# Mutating a nanobody against PTS glucose transporter subunit IIA

The target was PTS glucose transporter subunit IIA from Flaviflexus.

Target sequence: MNFYSPIAGTVLGLESVPDPVFSSLMLGPGCAIDPSETGVMTVLSPCDGEVTSVRSHAVVVSSCLVHAGIDTHKSDALTALVKEGDQVSVGTPLITVDLDRLGDLESMVVVTFPQKRTNAWNQGVAPGAQVTAGDLLGKLD

Starting nanobody, numbered sequentially rather than by an antibody scheme: QVQLQESGGGLVQPGGSLRLSCAASGTIDKDSSLGWYRQAPGKERELVASIYEDIVTSYAESVEGRFTISRDNVKNTLYLQMNSLKPEDTAMYYCRDFNSQSWGQGTQVTVSS

Here is the predicted structure of the unmutated complex.
């Protein structure tokens, strides 16, 4: 199953995320994207599926956690655009982030698979690569 | 530094149940990231169940459907309800707070007939 970048930016490995929740793989394998966008960023769904969990900073689509920023539960700069039970497709807007209102909080978007083993994720782009929204990130076996 | 104290381990027959508790010295709330790990003799410590904020609860494949992680934000306590226990569940069980990277001392679970 293929997964696509939710934003434009630079791909990072989870080891580069400054939060042990992600870097220790507590929430499974995946990657992050450091945004190249400005102003109000729209975080898109990386896959088709049902929305099963929603906070202003994080949405779960099927088996995929899409998390906008780090420690962003503390911020009011983020808005969820979907509700639990919604059916979404690749490219469906999930979250808006007002990058000018995040202050010092990290803005990277993290994509992980909490129910998957580390070797189930096959990243299709190297860390450091540039992507645009909708570019292939990788696939789950 | 958050202090974590596990309790509720013991000896149980196969098919039995136990409920583990982890009392925290700090606040546990909807923003907390917490987990249960276990370590069997001769094996590495493995993540068994985790709760990330109020968004994601996940389980190792070996315990899915049998174990339930939960928390009580008033009592600052994390729980692991373990049902249908098997001999392979025998291990030292540890609570972890990912935000502070703290571990508890562990509580032993032994499943034997």
């Amino acid at each position: 199953m293929n997964f696509y970048s939710p934003i434009a930016g630079t791909v990072l490995g989870l080891e580069s995320v400054p939060d042990p929740v992600f870097s220790s793989l507590m929430l499974g394998p995946g990657c992050a994207i450091d945004p190249s966008e400005t102003g109000v960023m729209t975080v898109l769904s990386p896959c088709d599926g049902e929305v099963t969990s929603v906070r202003s900073h994080a949405v779960v689509v099927s088996s995929c956690l899409v998390h906008a920023g780090i420690d962003t539960h503390k911020s009011d700069a983020l808005t969820a655009l979907v509700k639990e039970g919604d059916q979404v497709s690749v490219g469906t807007p999930l979250i808006t982030v007002d990058l000018d209102r995040l202050g010092d909080l990290e803005s990277m978007v993290v994509v992980t698979f909490p129910q998957k083993r580390t070797n189930a994720w096959n990243q299709g782009v190297a860390p450091g690569a540039q992507v645009t929204a909708g570019d292939l990130l990788g696939k789950l076996d | 530094q958050v202090q974590l104290q596990e309790s509720g381990g013991g000896l149980v027959q196969p098919g039995g149940s136990l409920r583990l508790s982890c009392a925290a010295s700090g606040t546990i709330d909807k923003d907390s990231s917490l987990g249960w790990y276990r370590q069997a003799p001769g094996k590495e410590r493995e993540l068994v169940a985790s709760i990330y904020e109020d968004i994601v609860t996940s389980y190792a494949e070996s315990v899915e459907g049998r174990f339930t992680i939960s928390r009580d934000n008033v009592k600052n306590t994390l729980y692991l309800q373990m049902n249908s226990l098997k001999p392979e569940d025998t291990a030292m069980y540890y609570c972890r707070d990912f935000n502070s990277q703290s571990w508890g001392q562990g509580t032993q679970v032994t499943v034997s007939s």

All structures and binding outcomes here were predicted by computation, not measured in an experiment.

## Trial 1: D31->L/S33->T/R96->K

In the binder's CDR1 loop, D31 formed a salt bridge with target R55 and leaned on H73, while S33 rested against target M26. In CDR3, R96 grazed target S24.

Predicted association was strongly disfavored relative to the starting design, which remained the template, the best design so far. No reliable pose emerged. Removing an acid beside target R55 may have hurt, but the three effects could not be separated.

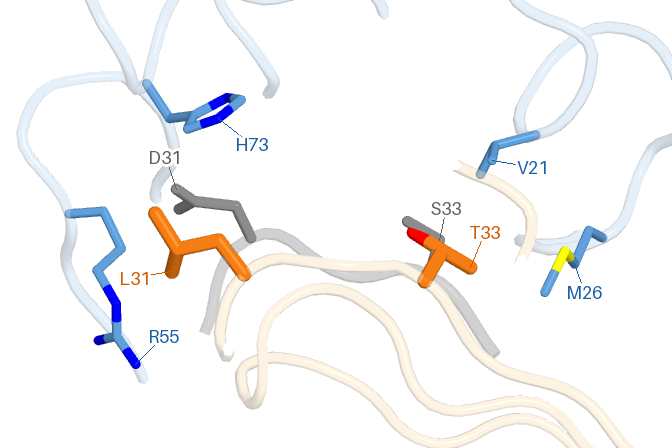
S33->T and D31->L near target V21, M26, R55 and H73, with old side chains gray, new ones orange and target residues blue. Only one of the repeated predictions is pictured each time, with dashes for its possible hydrogen bonds; the description keeps to bonds found in a majority of the models.

## Trial 2: Y52->F/D54->E/Y59->F

In CDR2, Y52 lay against target V21, L27 and H67, hydrogen bonding to the histidine. Binder D54 paired with target R55, and binder Y59 brushed target Q115.

This form was predicted to perform worse than the template. F52 kept the ring contacts but lacked the hydroxyl for the hydrogen bond, E54 lost the salt bridge, and F59 made no lasting contact. Either missing polar bond could explain the decline.

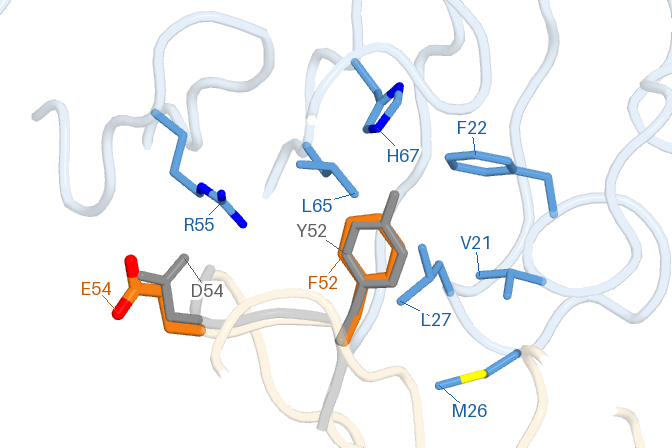
Y52->F and D54->E near target V21, L27, R55, L65 and H67.

## Trial 3: F98->W

F98 in CDR3 covered the hydrophobic target residues V21 and M26. Against the template, the tryptophan variant lost heavily on predicted affinity. It could not be placed reliably, so crowding by the larger ring was only a possible explanation.

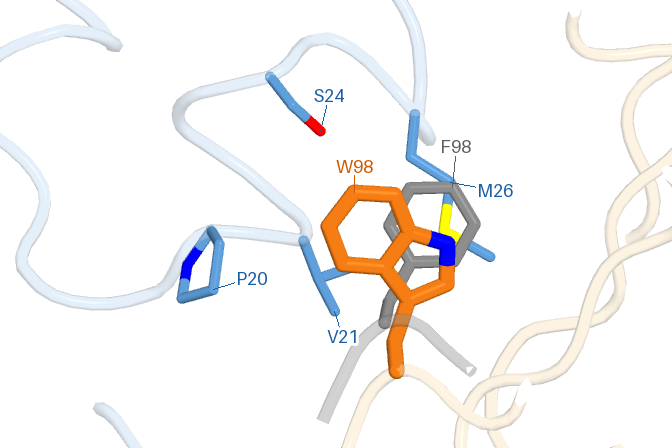
F98->W beside target P20, V21, S24 and M26.

## Trial 4: E53->R

E53 in CDR2 made a salt bridge to target R55 and a hydrogen bond to H57. With the template as the baseline, reversing its charge lowered predicted affinity.

R53 hydrogen bonded to target H57, H67 and H73, but binder K30 and D31 lost their bonds to target R55. The new positive charge probably unsettled the network around that arginine.

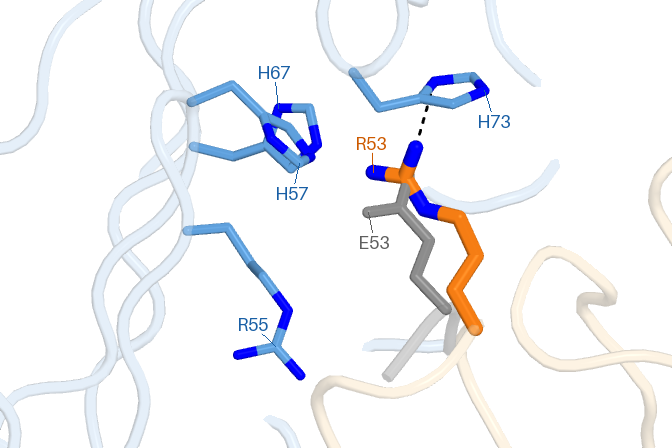
E53->R among target R55, H57, H67 and H73.

## Trial 5: V56->I

V56 in CDR2 nestled among target L27, L65 and P114. With isoleucine there, modelled binding deteriorated sharply versus the template. I56 retained only the P114 contact, suggesting that even one extra carbon kept the side chain from settling into place.

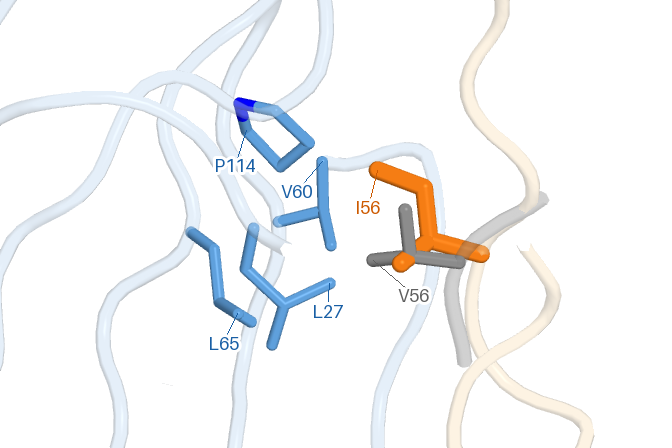
V56->I near target L27, V60, L65 and P114.

## Trial 6: S50->P

S50 in CDR2 sat against target M26. For the binder carrying proline, predicted association was on par with the template, and the mutation was not kept. P50 still touched M26, although binder S33 no longer did. One small residue apparently served about as well as the other.

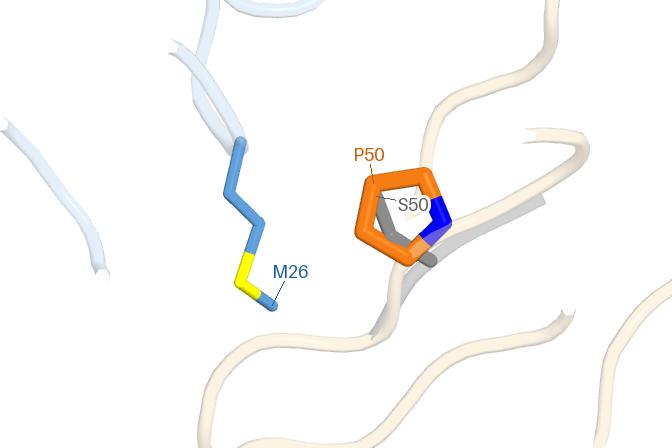
S50->P next to target M26.

## Trial 7: S58->V

S58 in CDR2 rested on target P114. The valine form was predicted to perform better and became the new template.

V58 made only glancing contact with target M26, L27, P114 and Q115, while binder S33 and V56 lost touch with target M26 and L27, respectively. A nonpolar side chain may have suited this mostly hydrophobic patch, but the contacts did not explain the gain.

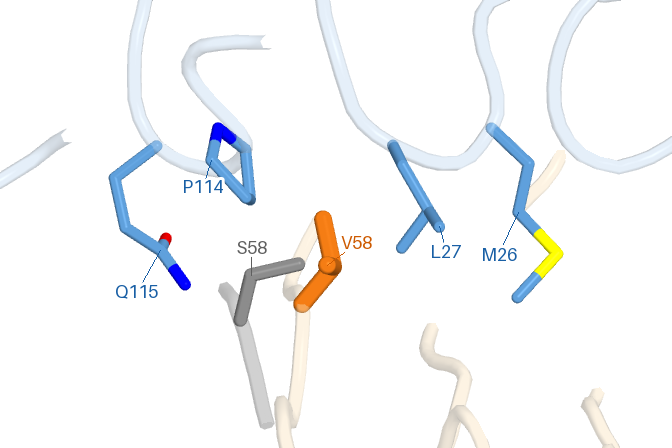
S58->V near target M26, L27, P114 and Q115.

## Trial 8: Y59->I

Y59 in CDR2 only skimmed target Q115. The isoleucine variant tied with the template on predicted affinity and was set aside. I59 made the same faint contact, consistent with a peripheral position that contributed little.

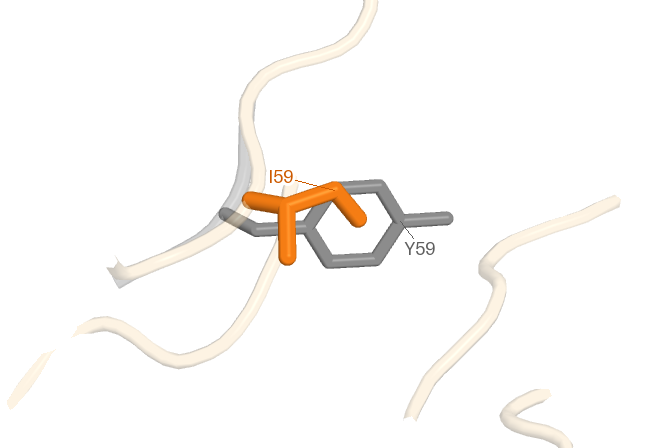
Y59->I, with no target residue close enough to draw.

## Trial 9: K30->W/S50->F/D54->W

K30 in CDR1 lay against target R55 and hydrogen bonded to it through the backbone, despite their like charges. Binder S50 touched target M26, and binder D54 paired with R55.

Together, the mutations lowered predicted affinity relative to the template. W30 found no stable partner, and W54 lay against R55 without a salt bridge. F50 reached target V21, M26 and L27, but binder F98 lost V21 and binder E53 lost its salt bridge. New bonds from binder D29 to target H73 and K74 apparently did not compensate.

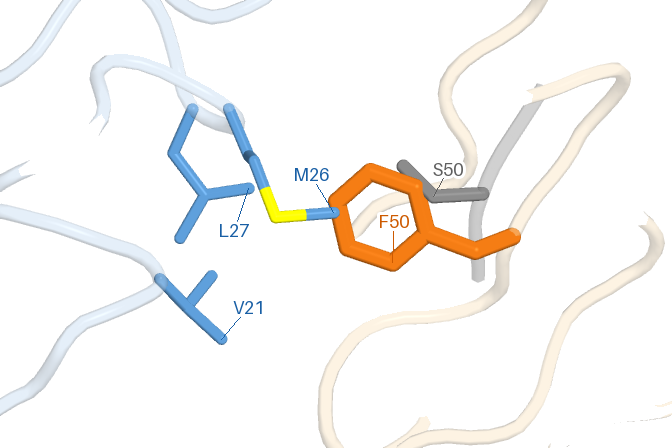
S50->F beside target V21, M26 and L27.

## Trial 10: D31->E/E53->D/T57->N

Binder D31 and E53 both formed salt bridges with target R55, while T57 in CDR2 made a backbone hydrogen bond to target Q115.

Computed binding deteriorated versus the template. E31 engaged target H57 and H73 but not R55, D53 had no persistent contact, and N57 merely grazed Q115. Charge was unchanged, so the reach of each acid may have mattered, as may the lost backbone bond.

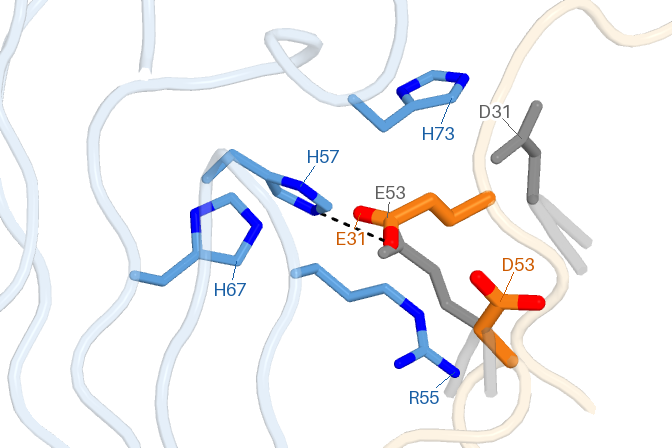
D31->E and E53->D near target R55, H57, H67 and H73.

## Trial 11: S50->W

In the template, S50 touched only target M26. With tryptophan in its place, predicted association was disfavored.

W50 spread across target V21, M26 and L27, while binder E53 lost its salt bridge and binder F98 lost V21. The same losses had accompanied F50, suggesting that an aromatic ring here gained contact at its neighbors' expense.

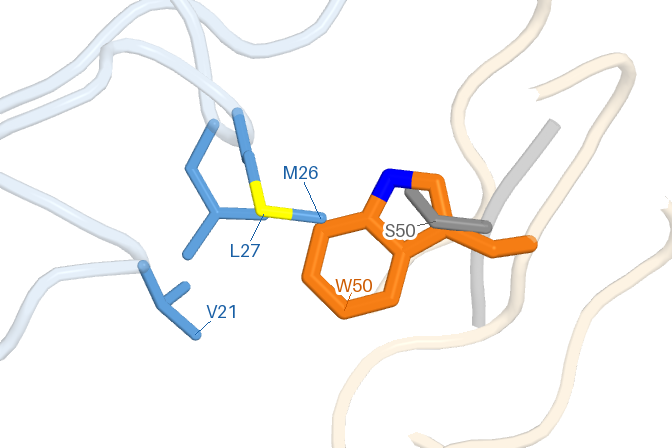
S50->W beside target V21, M26 and L27.

## Trial 12: D54->W

Binder D54 supplied a negative charge to target R55. The tryptophan form was predicted to perform far worse than the template, and no dependable pose was found.

Trading a salt bridge for bulk was a plausible cause. The same mutation had been part of a milder decline in trial 9, so its effect seemed to depend on the accompanying changes.

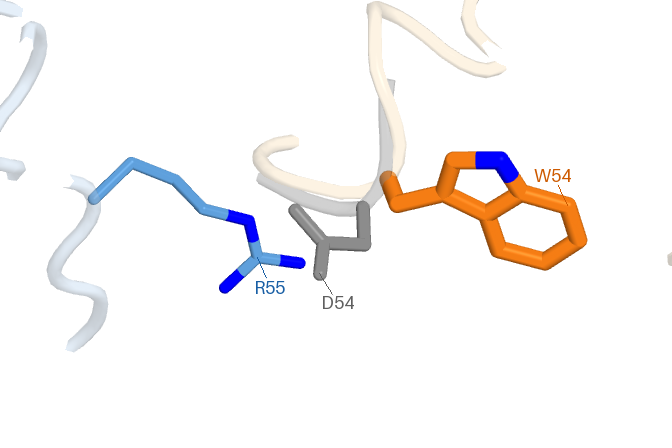
D54->W next to target R55.

## Trial 13: S50->L/V58->M/F98->I

All three binder positions bordered target M26. S50 rested on it, V58 brushed it, and F98 covered both it and target V21.

This variant won on predicted affinity and became the template. L50 reached target L27 as well as M26, M58 lay against M26 and P114, and I98 kept only M26. Leucine may have extended the hydrophobic contact without the disruption caused by a ring, though no single mutation could be credited.

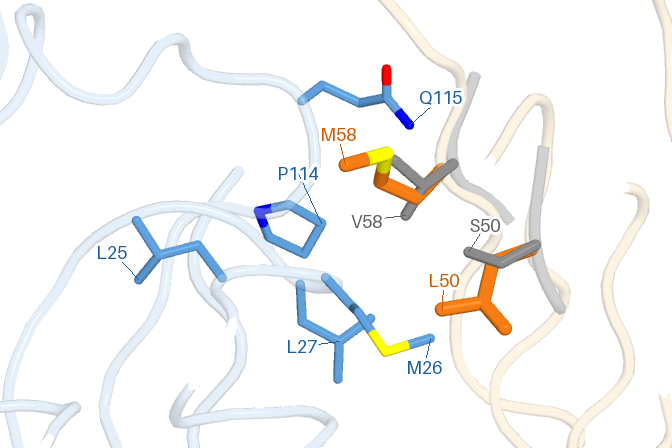
V58->M and S50->L near target L25, M26, L27, P114 and Q115.

## Trial 14: E53->R/M58->V/I98->Y

Binder E53 bonded to target R55 and H57. Binder M58 and I98 both touched target M26, with M58 also reaching P114.

The combination greatly lowered predicted affinity relative to the template. R53 formed a salt bridge with target D71, V58 kept P114, and Y98 covered target V21 and M26. As in trial 4, binder K30 and D31 let go of R55, making the charge reversal the leading suspect.

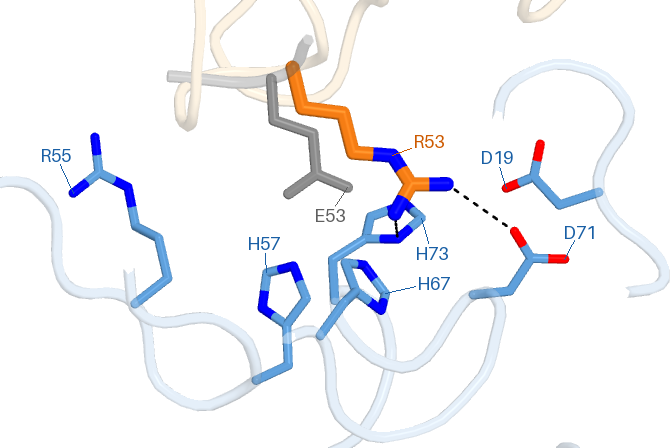
E53->R among target D19, R55, H57, H67, D71 and H73.

## Trial 15: D31->I

Binder D31 paired with target R55 and leaned on H73. With isoleucine, modelled binding deteriorated steeply versus the template.

I31 kept H73 but could not form the salt bridge, and binder K30 also lost its hold on R55. Binder Y52 and E53 gained hydrogen bonds elsewhere, apparently to little benefit. The aspartate probably anchored this stretch of CDR1.

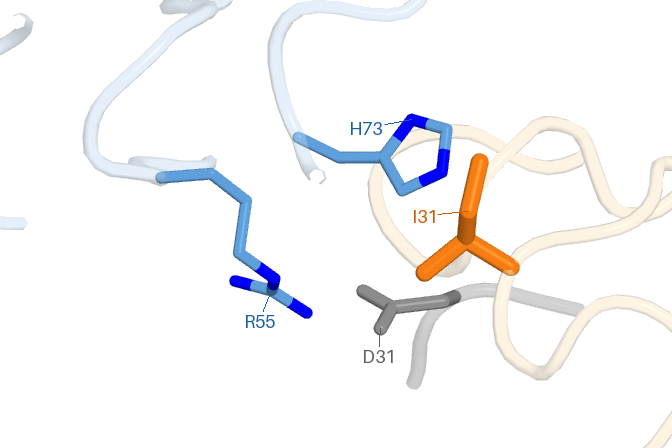
D31->I near target R55 and H73.

## Trial 16: K30->N/D54->E/V56->L

Binder K30 and D54 held target R55 by a backbone hydrogen bond and a salt bridge, respectively. Binder V56 touched target P114.

Predicted association was strongly disfavored relative to the template. N30 only grazed R55, E54 touched it without a salt bridge, and L56 stayed on P114. As in trial 2, glutamate seemed too long to position its charge well, although the lost backbone bond or added bulk at 56 could also have contributed.

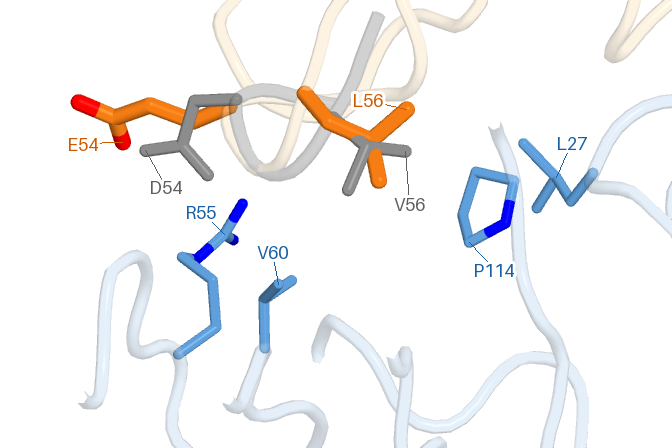
V56->L and D54->E near target L27, R55, V60 and P114.

## Trial 17: L50->E

Binder L50 lay against target M26 and L27. The glutamate form was predicted to perform far worse than the template. E50 scarcely reached either residue, and L47 in the binder's framework lost M26 too. This nonpolar patch likely offered nothing to offset the cost of stripping water from a charge.

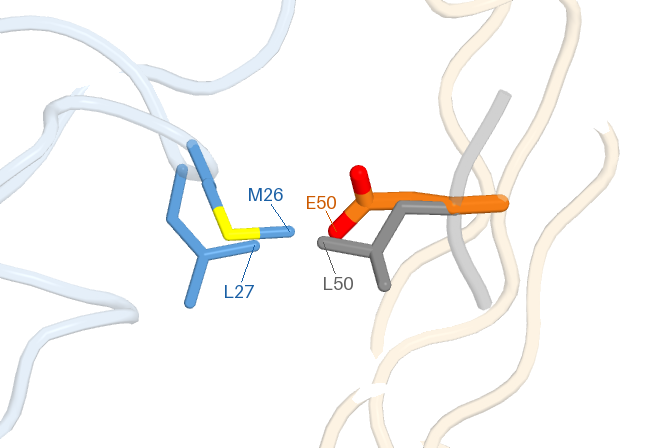
L50->E beside target M26 and L27.

## Trial 18: M58->V

Binder M58 spanned target M26 and P114. Against the template, the valine variant won on predicted affinity and was kept.

V58 retained only P114, so the contacts did not account for the gain, though valine has less flexibility to lose on binding. The result implied that the improvement in trial 13 had come from S50->L, F98->I or both.

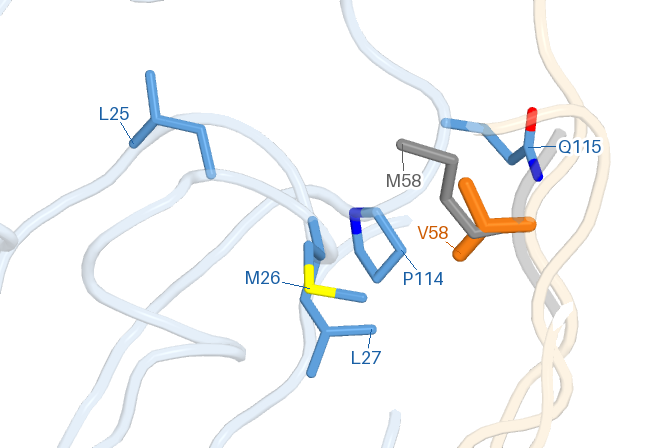
M58->V near target L25, M26, L27, P114 and Q115.

## The final design: S50->L/S58->V/F98->I

The design from trial 18 was the best overall, with predicted binding far better than that of the starting nanobody and a confidently modelled interface.

Final sequence: QVQLQESGGGLVQPGGSLRLSCAASGTIDKDSSLGWYRQAPGKERELVALIYEDIVTVYAESVEGRFTISRDNVKNTLYLQMNSLKPEDTAMYYCRDINSQSWGQGTQVTVSS

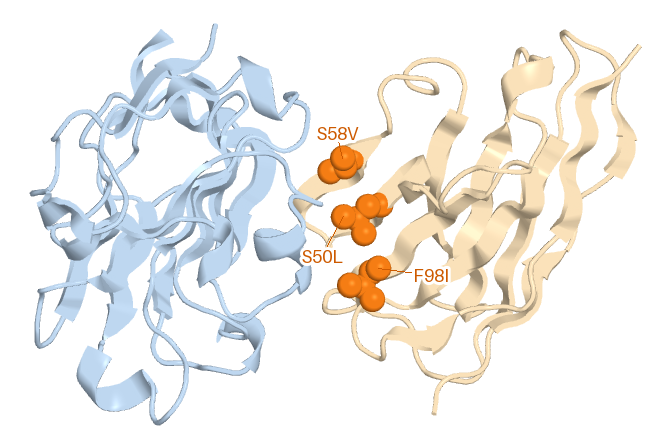
The final complex, with the target pale blue, the binder pale orange and the side chains that differ from the start as orange spheres.

## What this target wants from a binder

The predictions favored a cluster of acids around target R55: binder D31, E53 and D54, supported by the backbone of K30. Every variant that removed, reversed or resized one of these acids fared worse, although the length changes were only tried alongside other mutations.

On the hydrophobic surface formed by target M26, L27 and P114, they favored moderately sized aliphatic side chains: leucine at binder position 50 together with isoleucine at 98, and valine at 56 and 58. The best design also kept binder Y52 hydrogen bonded to target H67, backbone bonds from binder I55 and T57 to target S53 and Q115, and a salt bridge from binder E61 to target R117.

The predictions argued against an aromatic ring or an acid at binder position 50, larger side chains at 56, and tryptophan at 54 or 98. New contacts elsewhere did not make up for a weakened network around target R55.